Q: What is the target, and where does the binder sit?

A: The target is a Rubripirellula protein annotated as replication-relaxation, or possibly one domain of it. The site centres on a helix and an exposed strand near its C-terminus. A 75-residue minibinder pairs its third strand with that target strand through backbone hydrogen bonds.

Q: Here is the target sequence: MARRKPTQHNRAVRGKTMDRDLEILDHVRVYGLTTRDVLHRLFFDDSQLNAVTKVTTRLIRNGLLERHKIDHESVYYSYGPAACDYFGYSRNRTGGFGSQALPTRLAILEYCSAEPQIREKLTRGKIDKTQPKLLAKKVDAKNYFLEVDPELGTKRLGLIVVCLGGPVDHAARKCKAEIDKRLEVPAFQQLIENRLFFIVMLTPSQAKADTLAASIKRRQFPVSVRVEPSRWLETFAI

And here is the starting binder: MSVRARLAILKLEVRRLRRARGNGVRGRLKVRLDNRVLYAVITLTSGDVETVQKREFSFSPDDIDDDDFDLEFDF

In silico complex, binder last:
Amino acid sequence: MARRKPTQHNRAVRGKTMDRDLEILDHVRVYGLTTRDVLHRLFFDDSQLNAVTKVTTRLIRNGLLERHKIDHESVYYSYGPAACDYFGYSRNRTGGFGSQALPTRLAILEYCSAEPQIREKLTRGKIDKTQPKLLAKKVDAKNYFLEVDPELGTKRLGLIVVCLGGPVDHAARKCKAEIDKRLEVPAFQQLIENRLFFIVMLTPSQAKADTLAASIKRRQFPVSVRVEPSRWLETFAI
Amino acid sequence: MSVRARLAILKLEVRRLRRARGNGVRGRLKVRLDNRVLYAVITLTSGDVETVQKREFSFSPDDIDDDDFDLEFDF
Repeated sequence: MARRKPTQHNRAVRGKTMDRDLEILDHVRVYGLTTRDVLHRLFFDDSQLNAVTKVTTRLIRNGLLERHKIDHESVYYSYGPAACDYFGYSRNRTGGFGSQALPTRLAILEYCSAEPQIREKLTRGKIDKTQPKLLAKKVDAKNYFLEVDPELGTKRLGLIVVCLGGPVDHAARKCKAEIDKRLEVPAFQQLIENRLFFIVMLTPSQAKADTLAASIKRRQFPVSVRVEPSRWLETFAI
Repeated sequence: MSVRARLAILKLEVRRLRRARGNGVRGRLKVRLDNRVLYAVITLTSGDVETVQKREFSFSPDDIDDDDFDLEFDF
């Protein structure tokens, strides 16, 4: 019987070229935050969970991370003052996130890190270096990721749209608005024509996901749309 | 209930979900067993829209003799 392979970890082949602490800090730079479970999955998949605690404790002691509460039993980590100073960021990146921002960021973090072999969150800086024509004034560049089809090797650009509360028709109109903005940008129009751009709608519940998917199907959008519930939105939505 | 029996039920559920949504709907079931918890992700694709559903099932140590795994099925 074959053993389970660590196919979900970005670092399946080991080398001496990268410092894990720097990889963790870069990961927090990309998402703004992280959790013990995500760190374990990405950087400690062959270790016990207490190995994550030892490393995060050291990084907090050195001022590189800060620890904040999600709820009574869960924590997240963000940049501390020393990381901001080292990387040249404003100290405004320290401190916790507010009650609207936190569930949104946790949902995006979990979504992209759930499939680390095929999903890569993109920063504005990375887009500026690799595909600058996608940086039009009309479109926000905050929530892009690349997804690789594991069978074909093709890469698609995904946009994550987080739906907190409210009616599914509002979410469907938001999806349409994000598409319409991009249809006016030639680089996005080319991606859409080649089926290389899609949207991910993250929802507070499975019931809302099913209802939203039906609404989106009826609207016949020119891009593929994935509709998925996120546990981080369920925790913070009523 | 055994992991094998739960997986058989999940495959039937994917077929039921496909049929309820109409002709041309494709299904995918991705399952991962990790520390006696079966995580299941069902993806239903109708044209350009896909919807994701998630399930979890815990097993007692007495009911499970399976090694951890990660499998995918198309419907």

How are the variants judged?

A: Each trial is compared with the incumbent, the best design so far. However plausible, all structures and binding effects here are computed, not measured.

Q: Trial 1 is D48L/K54A/R55I. What do those binder residues do?

A: Asp48 forms a salt bridge with target Arg195 and a backbone hydrogen bond with Val225. Lys54 pairs with target Glu228 and bonds to the Pro229 backbone, while Arg55 has no steady partner. The variant scores far below the incumbent. It has no reliable placement on the target, perhaps because two polar contact residues become hydrophobic together.

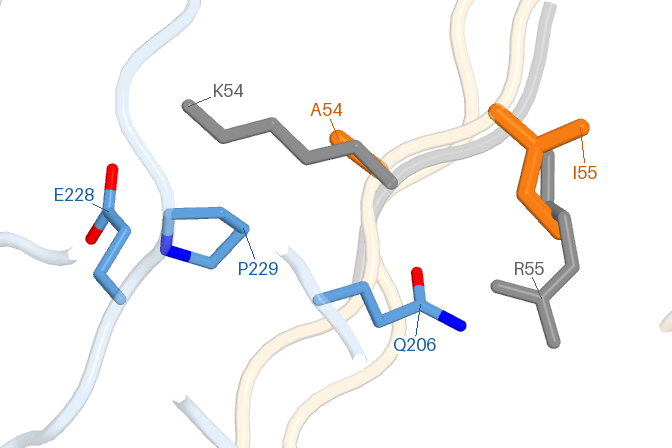
K54A and R55I are overlaid on the incumbent's pose near target Gln206, Glu228 and Pro229, with old side chains gray, new ones orange and target residues blue. Only one of the repeated predictions is pictured each time, with dashes for its possible hydrogen bonds; the text follows the consensus of the predictions, so the two can differ.

Q: What about E50Q/K54N/D67E in trial 2?

A: Binder Glu50 bonds through its backbone to target Val225 and Val227 and forms a salt bridge with Arg226. Lys54 pairs with target Glu228, and Asp67 has no lasting contact. Predicted affinity is much lower, and the binding geometry is uncertain. Neutral amides cannot keep either salt bridge, which may explain the loss.

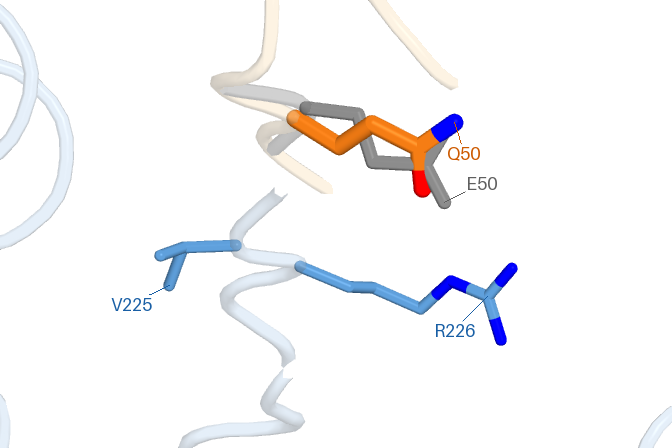
E50Q is overlaid on the incumbent's pose beside target Val225 and Arg226.

Q: How does trial 3, D48V/R55S/D68W, fare?

A: Of these binder residues, only Asp48 steadily touches the target, at Arg195 and Val225. The modelled interface deteriorates sharply, leaving no dependable arrangement. Branched, nonpolar valine may suit the loop at 48 poorly, though its effect is not isolated.

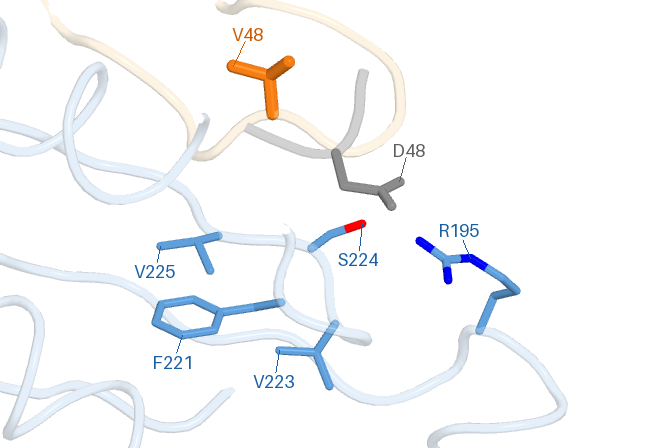
D48V is superimposed near target Arg195, Ser224 and Val225.

Q: Trial 4 combines D34L/D48Q/V52I. What is involved?

A: Binder Asp34 has no regular partner, and Asp48 meets target Arg195 and Val225. Val52 rests against target Arg226 and Glu228 and pairs with the Val227 backbone. The variant is predicted to bind far worse and cannot be placed with confidence. Longer side chains at 48 and 52 might disturb the strand pairing.

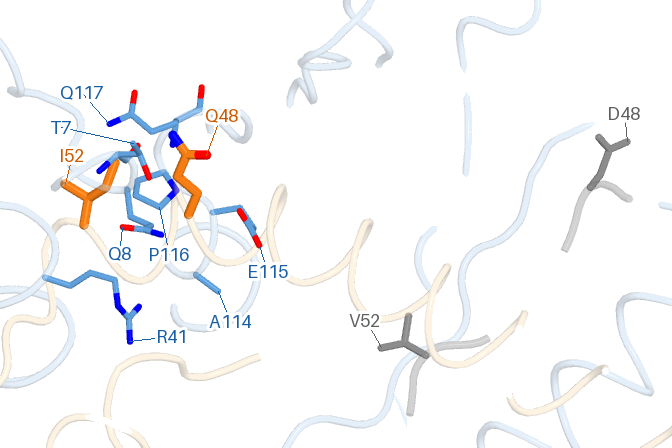
D48Q and V52I appear in an overlay with target residues including Ala114, Glu115 and Pro116.

Q: And S46E/D48Q/E50P in trial 5?

A: Binder Ser46 hydrogen-bonds to target Lys217, while Asp48 and Glu50 hold the target strand and pair with Arg195 and Arg226. These replacements are expected to reduce affinity greatly. No clear binding mode emerges. Proline is a likely contributor, since it lacks the backbone NH that strand pairing uses.

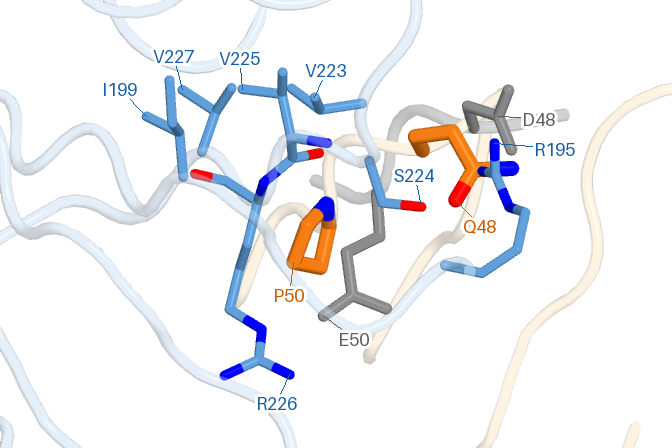
E50P and D48Q are superimposed near target Arg195, Val225, Arg226 and Val227.

Q: What happens with V49F/V52A in trial 6?

A: Binder Val49 nestles against Ala213, Ile216 and Lys217 on the target helix, and Val52 lies across target Arg226 and Glu228. The pair scores far below the incumbent, with no trustworthy placement. Phenylalanine may crowd the helix, while alanine offers less packing surface.

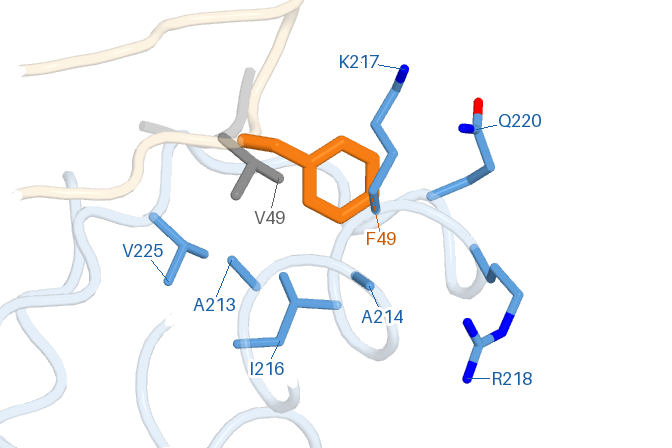
V49F is overlaid against target Ala213, Ile216 and Lys217.

Q: Trial 7 is R21Q/E50I. What do those charges touch?

A: Arg21, on the binder's helix, pairs with target Asp210, and Glu50 with target Arg226. Predicted affinity is far lower, and the new contacts are unresolved. Isoleucine generally suits strands, but it cannot complement arginine's charge, which may matter here.

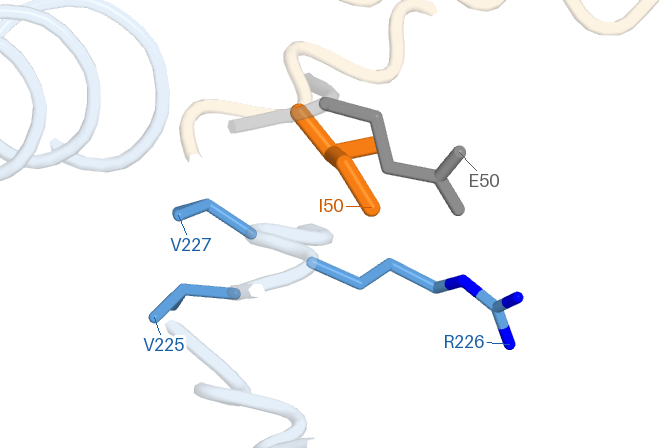
E50I is superimposed beside target Val225, Arg226 and Val227.

Q: What does K30S/R55E do in trial 8?

A: Lys30, on the binder's first strand, forms a salt bridge with target Glu115, while Arg55 has no stable contact. The modelled interface deteriorates badly, and the binder's position becomes uncertain. Either the lost bridge or the shift toward negative charge could be responsible.

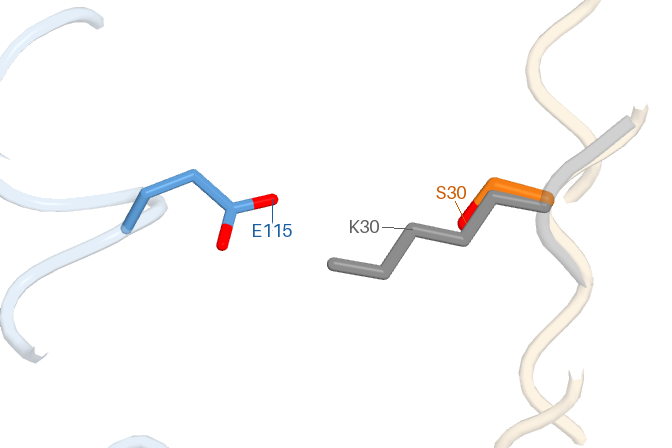
K30S is overlaid opposite target Glu115.

Q: And trial 9, R21A/D34A/D68S?

A: Binder Arg21 pairs with target Asp210, and neither binder aspartate has a steady partner. Predicted affinity is about the same, so the starting design remains the incumbent. None of the new residues keeps a target contact, suggesting that the Arg21 bridge is dispensable here. That points toward E50I as the main problem in trial 7.

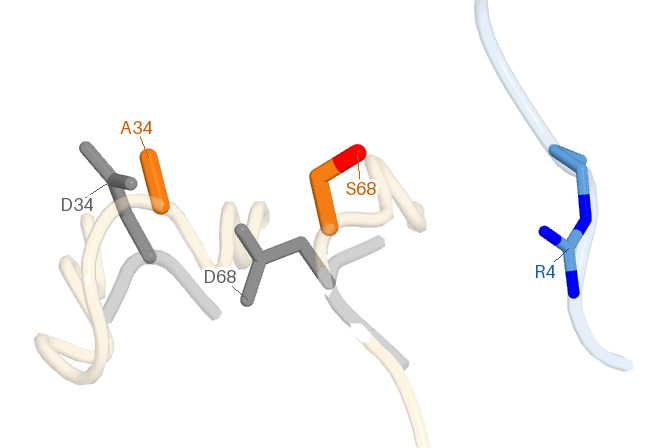
D68S and D34A are shown with target Arg4.

Q: How about D48E/E50G/Q53D in trial 10?

A: Binder Asp48 and Glu50 bond to the target strand and pair with its Arg195 and Arg226, while Gln53 leans on target Gln206. The variant is predicted to bind much worse, without a settled orientation. Glycine removes the side chain facing Arg226 and may loosen the strand, although the other replacements could contribute.

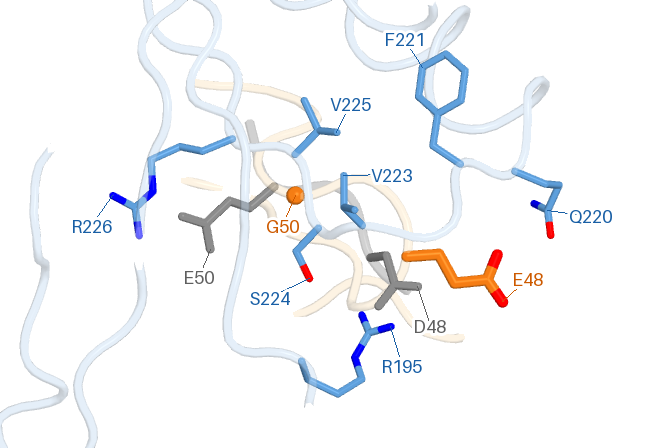
E50G and D48E are superimposed near target Arg195, Val225 and Arg226.

Q: Trial 11 brings S46D/E50R. What follows?

A: Binder Ser46 bonds to target Lys217, and Glu50 pairs with target Arg226. This combination scores far below the incumbent. No reliable complex emerges, plausibly because the new arginine puts one positive charge against another at Arg226.

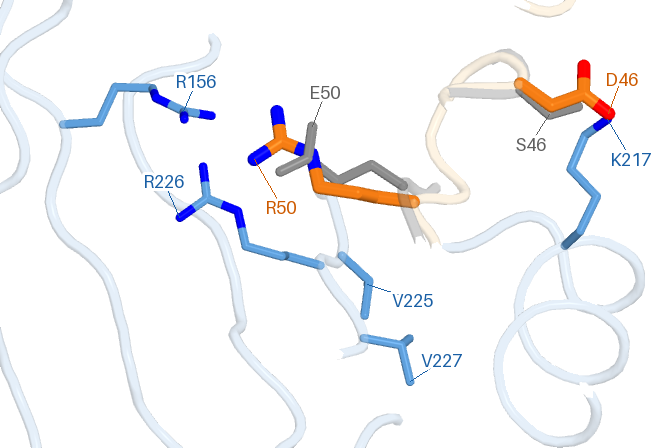
E50R and S46D are overlaid near target Lys217 and Arg226.

Q: What about S46D/D48N in trial 12?

A: Binder Ser46 again starts with its bond to target Lys217, and Asp48 with target Arg195 and Val225. Predicted affinity is higher, and both replacements enter the incumbent. Asp46 lies against Lys217 and forms a salt bridge with it. Asn48 gives up the Arg195 bridge but keeps the Val225 bond, touches target Ser224 and hydrogen-bonds to the backbones of Phe221 and Val223. Its amide can donate hydrogen bonds where aspartate cannot, so either replacement could supply the gain. Losing the Arg195 bridge alone therefore seems a poor explanation for the earlier setbacks.

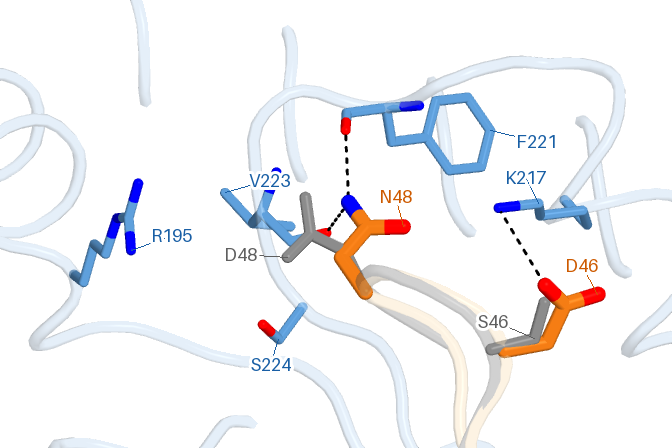
D48N and S46D are shown with target Arg195, Lys217, Phe221, Val223 and Ser224.

Q: How does E50W/Q53N compare in trial 13?

A: Binder Glu50 pairs with target Arg226, and Gln53 touches target Gln206. The changes are expected to reduce affinity sharply, and they leave the placement in doubt. Tryptophan adds bulk and removes the negative charge, a loss shared by every replacement at 50 so far.

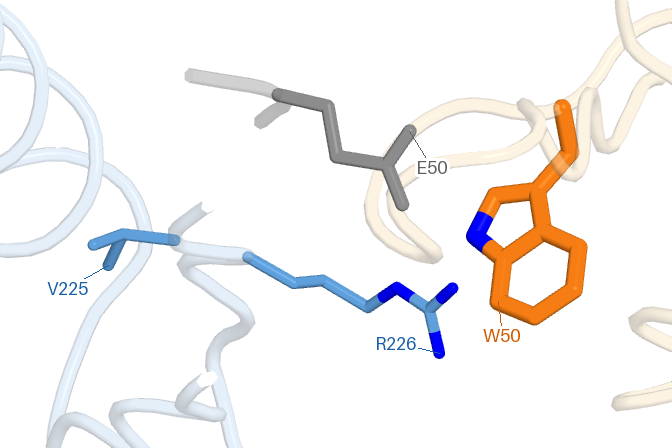
E50W is superimposed beside target Val225 and Arg226.

Q: And D46S/V49A in trial 14?

A: Binder Asp46 pairs with target Lys217, while Val49 sits among target Ala213, Ile216 and Lys217. The variant scores far below the incumbent, with no dependable geometry. Removing a charge pair and shrinking a packing residue probably weakens the hold on the target helix.

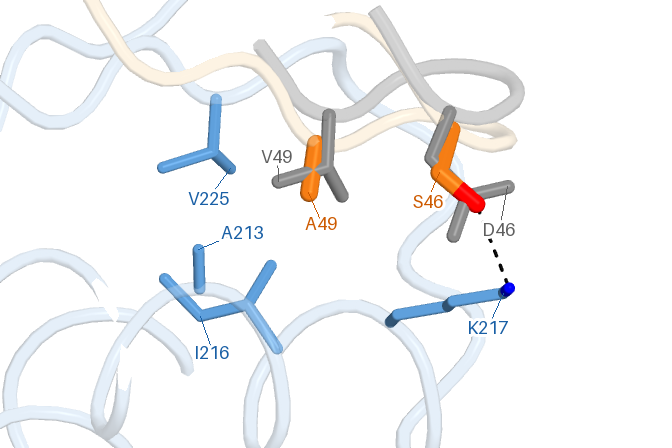
V49A and D46S are shown with target Ala213, Ile216, Lys217 and Val225.

Q: Trial 15 is V49D/Q53T. What is the result?

A: Both binder residues face the target helix, Val49 around Ile216 and Gln53 at Gln206. The modelled interface deteriorates severely, and new contacts cannot be assigned. Burying aspartate against a largely nonpolar patch is a likely cost, even with target Lys217 nearby.

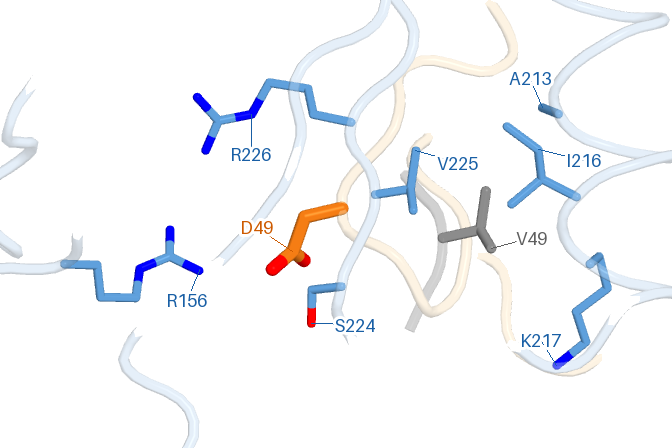
V49D is overlaid against target Ala213, Ile216 and Lys217.

Q: What does D34R/T51V do in trial 16?

A: Binder Asp34 has no steady contact, and Thr51 rests on target Ala209 and Ala213. The variant is predicted to bind better and becomes the incumbent. Arg34 reaches target Asp45, making a salt bridge and a hydrogen bond to its backbone. Val51 touches the same alanines, with a methyl replacing threonine's hydroxyl. The gain may reflect that better nonpolar match, the new bridge or both.

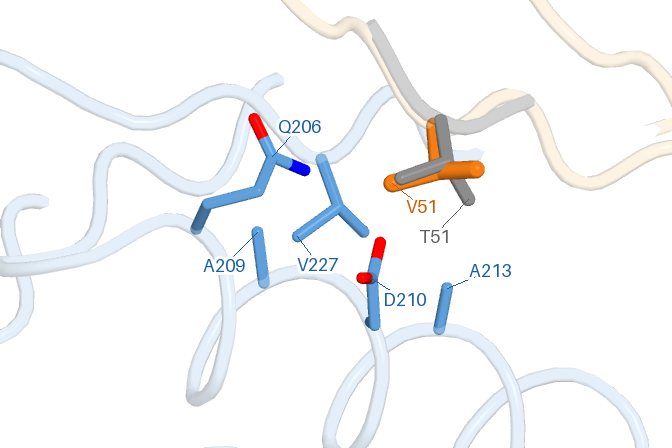
T51V is shown with target residues including Ala209 and Ala213.

Q: How does trial 17, L7I/Q53I/F57Y, fare?

A: Binder Gln53 lies against target Gln206, while Leu7 and Phe57 have no lasting target contact. The variant scores above the incumbent, and all three replacements carry forward. Ile53 still touches Gln206, and Ile7 and Tyr57 gain no steady partners. Isoleucine's preference for strands may help, but the contacts do not explain the gain.

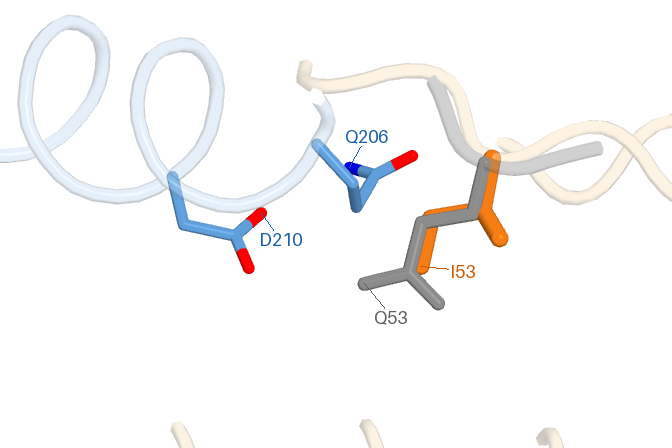
Q53I is shown with target Gln206 and Asp210.

Q: What about R21N/K54N in trial 18?

A: Binder Arg21 pairs with target Asp210. Lys54 lies along target Glu228, forms a salt bridge with it and bonds to the Pro229 backbone. Predicted affinity is lower, so the incumbent stays. Asn21 has no steady contact, and Asn54 makes only a hydrogen bond to Glu228. Since trial 9 tolerates losing Arg21, the shorter, neutral residue at 54 is the likelier cause.

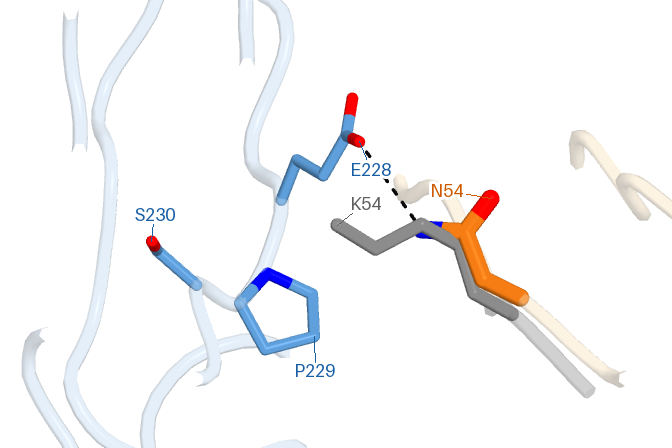
K54N is shown with target Glu228, Pro229 and Ser230.

Q: Which design is best overall?

A: The trial 17 design, carrying L7I/D34R/S46D/D48N/T51V/Q53I/F57Y, scores far above the start and has a confidently predicted interface. Its sequence is: MSVRARIAILKLEVRRLRRARGNGVRGRLKVRLRNRVLYAVITLTDGNVEVVIKREYSFSPDDIDDDDFDLEFDF

In this model, binder Arg32 joins Lys30 at target Glu115, and the Val52 backbone also bonds to target Gln206. Val51 steadily touches only target Ala209, and the link from Arg34 to target Asp45 does not persist.

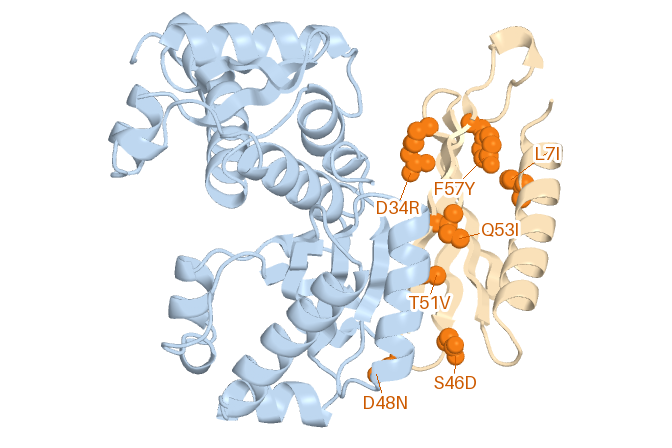
The whole final complex shows the target in pale blue, the binder in pale orange and side chains that differ from the start as orange spheres.

Q: What does this target want from a binder?

A: The predictions favor a strand whose backbone pairs with target Val225 and Val227 through binder positions 48, 50 and 52. Facing the target helix, they favor branched hydrophobic residues: valine at 49 and 51, and isoleucine at 53. Asparagine suits the loop at 48, where it can bond to exposed target backbone.

Around that core, they favor complementary charges: binder Asp46 for target Lys217, Glu50 for Arg226, Lys54 for Glu228, and Lys30 with Arg32 for Glu115. Binder Arg21 appears less important.

Because every trial combines replacements, these individual preferences remain inferences. With that caution, the predictions favor avoiding proline, glycine or any loss of negative charge at 50, a bulky, tiny or charged residue at 49, hydrophobic or longer side chains at 48, and removal of the positive charge at 30 or 54.